# Nanobody design against a Pontibacter nucleotide pyrophosphohydrolase

The target is a (deoxy)nucleoside triphosphate pyrophosphohydrolase from an unclassified Pontibacter, possibly one domain of the full protein.

Target sequence: MIEVVAGIIQRSGMYLIARRAPGKSLAGFWEFPGGKLEAGETHEACLVRELKEELDLEVAVGAYIGESVFGEGENQVRLVAYAAHTKQEHITSTDHDQVRWVDIYEFGDYEFAPADMPIVKALLDRRIAIMEKLMNGLYN

The site lies near its C-terminus and is mostly helical, with a hydrophobic patch beside a short loop and several charged side chains. The binder is a 113-residue nanobody, numbered sequentially along the chain rather than by an antibody scheme.

Starting design: QVQLVESGGGLVQPGRSLRLSCAASGYDIRYFIMAWYRQAPGKQRELVASIKNSGSTKYADSVKGRFTISRDNGKNTVYLQMNSLKPEDTAVYYCNVPNTDYWGQGTQVTVSS

Backbone model:
Amino acid sequence: MIEVVAGIIQRSGMYLIARRAPGKSLAGFWEFPGGKLEAGETHEACLVRELKEELDLEVAVGAYIGESVFGEGENQVRLVAYAAHTKQEHITSTDHDQVRWVDIYEFGDYEFAPADMPIVKALLDRRIAIMEKLMNGLYN
Amino acid sequence: QVQLVESGGGLVQPGRSLRLSCAASGYDIRYFIMAWYRQAPGKQRELVASIKNSGSTKYADSVKGRFTISRDNGKNTVYLQMNSLKPEDTAVYYCNVPNTDYWGQGTQVTVSS
């Protein structure tokens, strides 16, 4: 099983999503950026390395958000997602034909890859749970 | 737990109309593209229509101009207005969140003289 680490990258309340370039698997679908875990790497180290390589992006890695398993048999891939924060505004990509900062309410306008949909759900569930605690006064 | 519940199917004569509803729970449809699929006996499921949160829509060529997909985010519900129904529209109609395993149970539409 291959492990892939993805970043739920945030800047000023916006989320970074990227569209797979033509000629790549699942071209035209949107995803959270990341890459394959290498032998001996932690998830944090992998994510820092991959985002620097792919997007020239410096991040602070935060909490685990969720995971998704996709594919079949020996070709299964485990996608593991972490929150990541950056102050960088300008993004370039070597592997994507579009990169966008979007508000979470805009997610309903983007077609995410099947593997990323459980991550979207996990992110939304986490945000809803946090908001419910604030509204119910559980923080006092 | 995510649930999608379709309703509004039935037996109707050609040329008549039906309106299907899909009530969602455990999912806030605002954050997702929503779709209707249909499956006739012995055939594969096919996309009928989809709608983004922005209201942007797509339709299968066979239903364009006759069917209208819409959404009411406040009621967490998606609709399919089906006008000028034809016998070839006979199928089980399913509500779905694209690229997920979340499907409704389906509602039967039968168009017959």

Structures and statements about binding all come from computational prediction, not measurement. Each candidate makes one replacement in the working design, the best so far, and is compared with it.

## P98L

With P98L in CDR3, the modelled interaction gets stronger. Proline only grazes target M117, whereas leucine rests against target E111, probably along its aliphatic stem. Binder Y27 also gains contacts with target L124, D125 and I128, while binder F32 leaves target V120, so the benefit may not be purely local. L98 joins the working design.

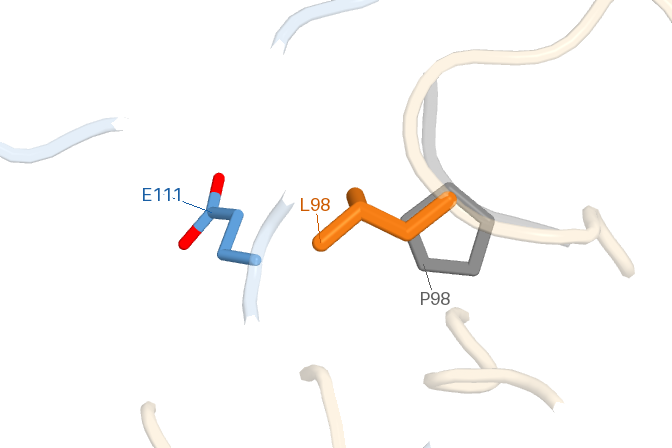
P98L beside target E111, with the old side chain gray, the new one orange and target residues blue. The close-ups each come from a single predicted structure, whose polar contacts are dashed; only those that persist from model to model count as bonds in the text.

## I33M

I33M in CDR1 weakens the modelled interaction. Both side chains touch target E111, but binder Y27 loses target I128 and binder Y31 loses target I104. Flexible methionine may brace the loop less well than branched isoleucine, which stays.

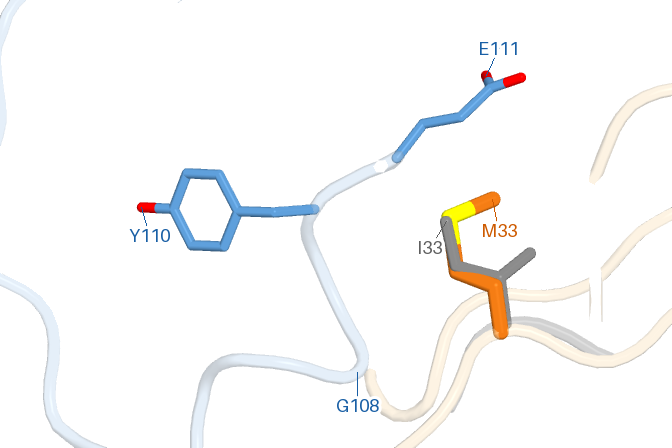
I33M with target G108, Y110 and E111.

## S54Y

The modelled interaction becomes much weaker with S54Y in CDR2. Serine hydrogen-bonds to target D109 through both backbone and side chain. Tyrosine finds no stable contact and the nanobody docks differently, suggesting that the ring cannot fit this small polar position. Serine is kept.

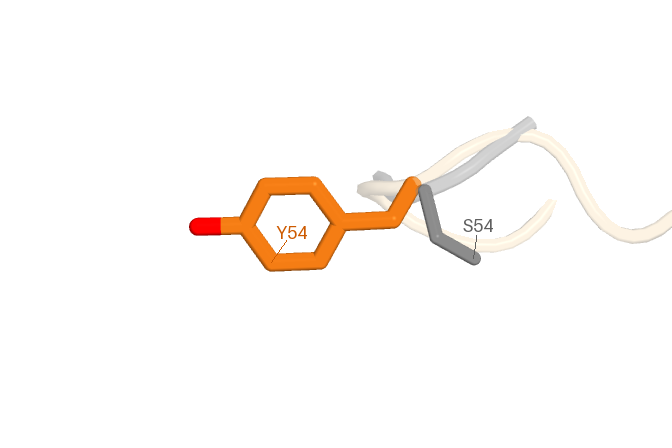
S54Y, with the old binder overlaid on the new pose and no target residue near enough to draw.

## T100K

Making T100K in CDR3 leaves the modelled interaction far weaker. Threonine lies against target M117, while lysine has no lasting partner. Binder Y27 also loses target L124, D125 and I128, and new contacts from binder F32, I33 and K52 do not compensate. A long, charged side chain probably suits this hydrophobic spot poorly, and T100 remains.

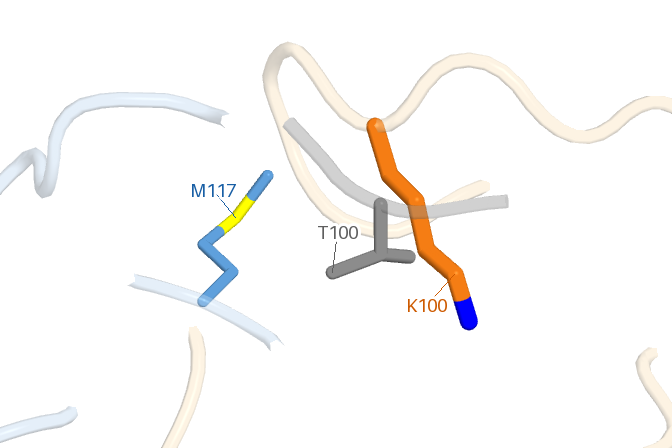
T100K next to target M117.

## Y31M

For Y31M in CDR1, the modelled interaction weakens sharply. Methionine retains tyrosine's contacts with target I104, Y105 and L124 and its backbone hydrogen bond to target G108. Binder R30 gains a backbone bond to G108, and binder Y27 loses target I128. These shifts hardly explain so large a drop, but a flat ring may fill the patch better than a flexible chain. Y31 stays.

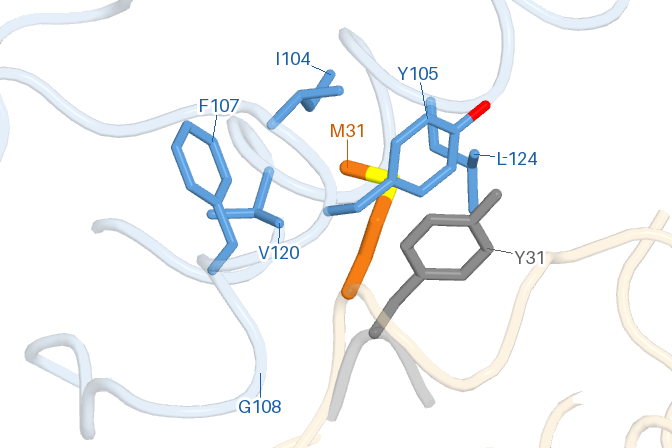
Y31M among target I104, Y105, F107, G108, V120 and L124.

## L98D

L98D makes the modelled interaction much weaker. Leucine sits against target E111, but with aspartate the complex cannot be placed reliably, so no new contacts can be read. Repulsion between the two carboxylates is a plausible cause. The working design keeps leucine.

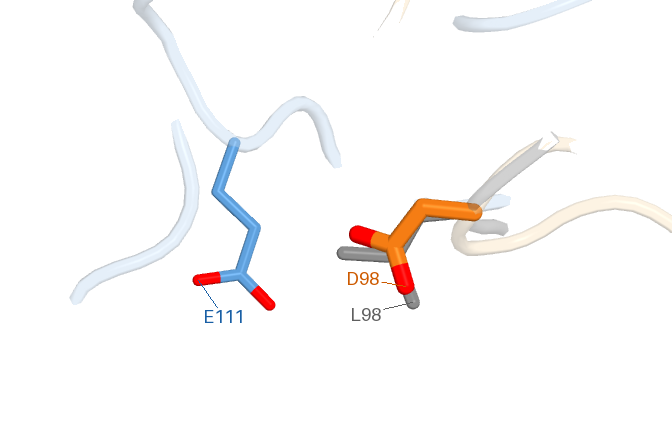
L98D near target E111.

## I33T

A weaker modelled interaction follows from I33T. Threonine fails to maintain isoleucine's contact with target E111, and the binder takes another pose. Together with I33M, this suggests that the position needs both isoleucine's shape and its hydrophobic bulk, so I33 is retained.

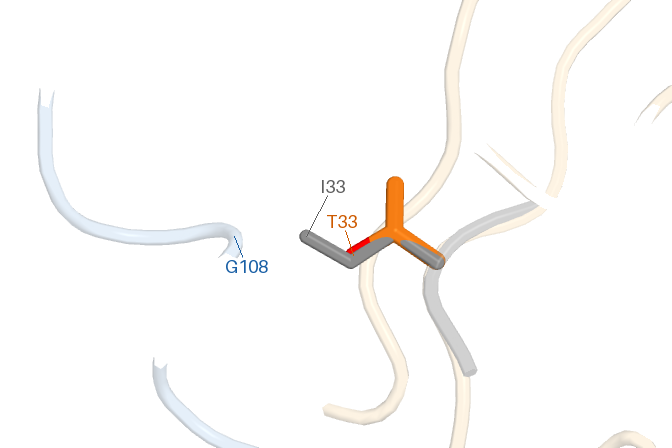
I33T and target G108, with the old binder overlaid on the new pose.

## F32W

With F32W in CDR1, the modelled interaction gets weaker. Phenylalanine touches target M117 and L124, and tryptophan adds target V120 and K121. The wider contact does not account for the decline, though the larger ring may crowd the helix. F32 stays.

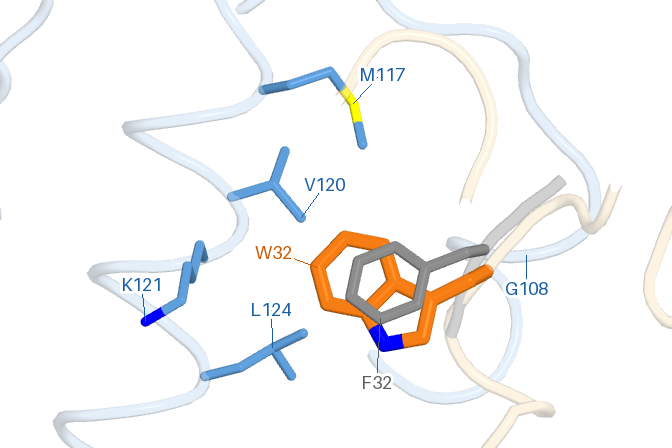
F32W with target G108, M117, V120, K121 and L124.

## N99G

N99G in CDR3 lowers the strength of the modelled interaction. Asparagine hydrogen-bonds to the backbone of target F112 and lies against target P114, whereas glycine only brushes P114 and M117. Losing the side chain probably removes an anchor and loosens the loop. Asparagine is kept.

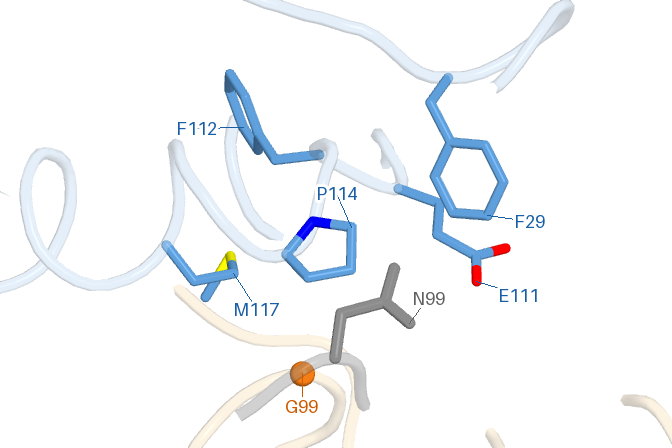
N99G with target F29, E111, F112, P114 and M117.

## K52T

The modelled interaction is essentially unchanged by K52T in CDR2. Lysine lies against target D109, while threonine makes only glancing contact with target G108 and D109. Lysine's charge apparently adds little, despite the neighbouring acid. With nothing gained, K52 remains.

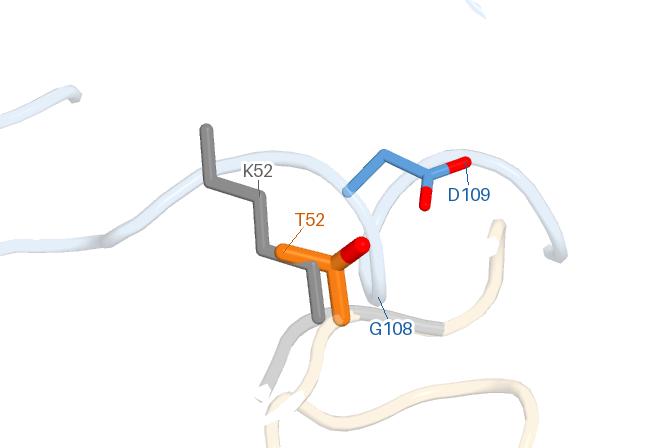
K52T beside target G108 and D109.

## R30L

R30L in CDR1 strengthens the modelled interaction. Both residues touch target Y105 and no other contacts change, so the contacts alone do not explain the gain. Leucine may cover the aromatic ring without the cost of confining a flexible, charged side chain. L30 is carried forward alongside L98.

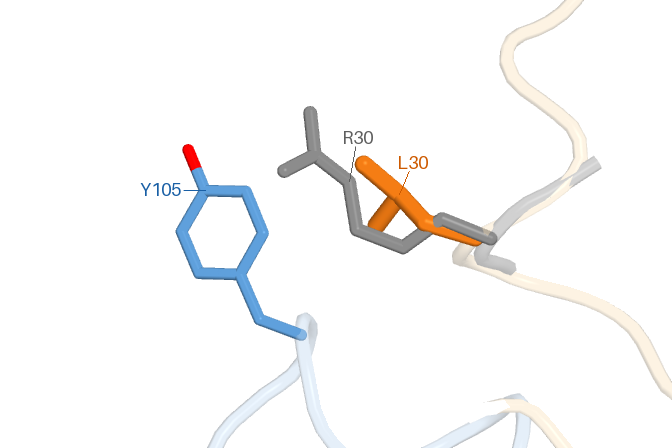
R30L against target Y105.

## N99T

Under N99T, the modelled interaction weakens. Threonine preserves the hydrogen bond to the target F112 backbone and the contact with target P114. It touches target E111 too, but lacks the hydrogen bond that asparagine makes to it in the current working design. The longer amide seems better able to bridge both partners, and N99 stays.

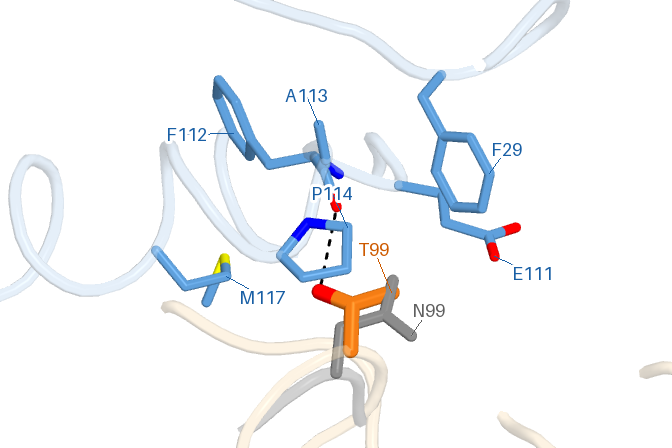
N99T with target F29, E111, F112, A113, P114 and M117.

## Y31F

Y31F leaves the modelled interaction about level. Phenylalanine keeps the contacts with target I104, Y105 and L124 and the backbone bond to G108, although binder Y27 no longer nestles against target D125. Read beside Y31M, this suggests that the ring matters and the hydroxyl is dispensable. The working design retains tyrosine.

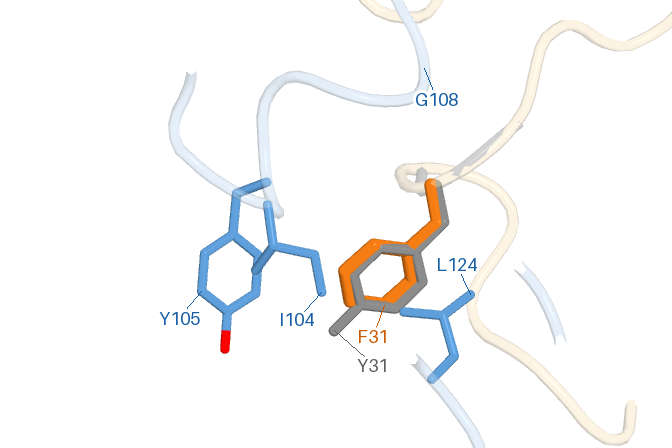
Y31F among target I104, Y105, G108 and L124.

## Y31G

With Y31G, the modelled interaction is far weaker. The backbone bond to target G108 survives, but the contacts with I104, Y105 and L124 vanish. Binder Y27 loses target L124 and its hydrogen bonds to K121 and D125, and gains by binder F32 and K52 do not make up for this. The ring appears to support its neighbours as well as fill the patch, and it stays.

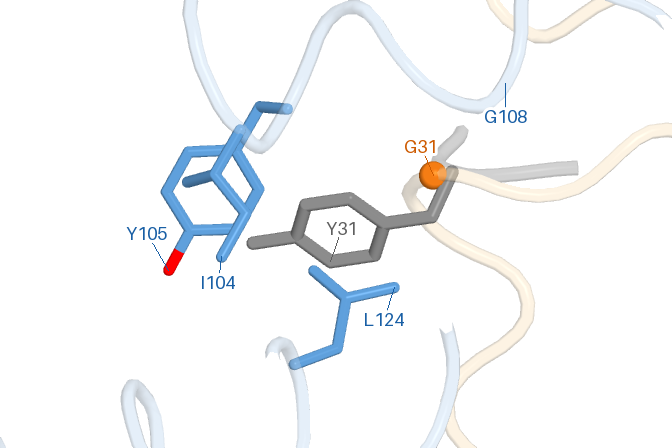
Y31G with target I104, Y105, G108 and L124.

## L30I

L30I makes no appreciable difference to the modelled interaction. Isoleucine touches target Y105 just as leucine does, suggesting that hydrophobic character matters more here than exact branching. L30 is kept.

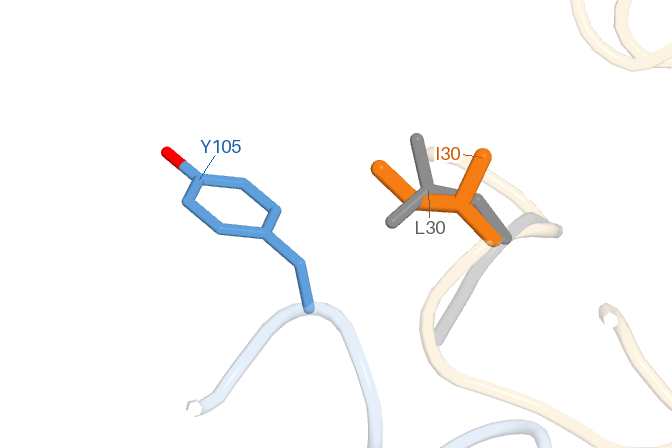
L30I against target Y105.

## The final design

The best design overall carries P98L and R30L. Its modelled interaction is much stronger than that of the starting design, and its interface is predicted with confidence.

Final sequence: QVQLVESGGGLVQPGRSLRLSCAASGYDILYFIMAWYRQAPGKQRELVASIKNSGSTKYADSVKGRFTISRDNGKNTVYLQMNSLKPEDTAVYYCNVLNTDYWGQGTQVTVSS

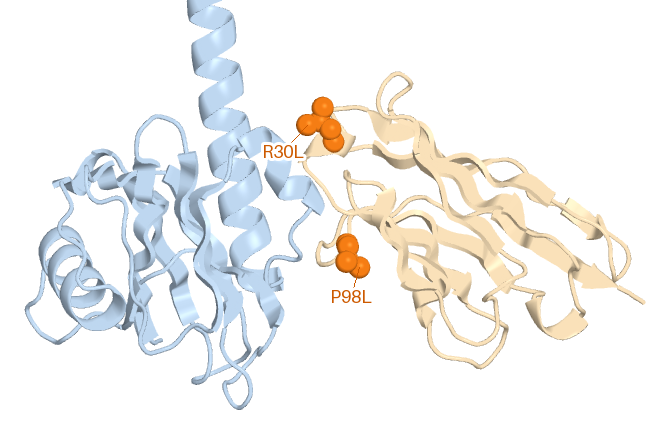
The final complex, with the target pale blue, the binder pale orange and side chains that differ from the start as orange spheres.

## What this target wants from a binder

The predictions favor a CDR1 that covers the hydrophobic helical surface. Binder position 31 needs an aromatic ring, tyrosine or phenylalanine, against target I104, Y105 and L124. Position 30 prefers leucine or isoleucine to arginine on target Y105, and F32 suits target M117 and L124. Binder Y27, never replaced, spans target K121, L124, D125 and I128.

Around target E111, the models favor isoleucine at binder position 33, leucine at 98, and asparagine at 99 to hydrogen-bond with both E111 and the F112 backbone. Binder T100 meets target M117. In CDR2, N53 and S54 hydrogen-bond to target G108 and D109, while position 52 tolerates threonine.

The largest predicted penalties come from removing the ring at 31, a bulky ring at 54, an acid at 98 and lysine at 100. Tryptophan at 32, methionine or threonine at 33, and glycine or threonine at 99 are also disfavored. Touching more target residues does not by itself strengthen the modelled interaction.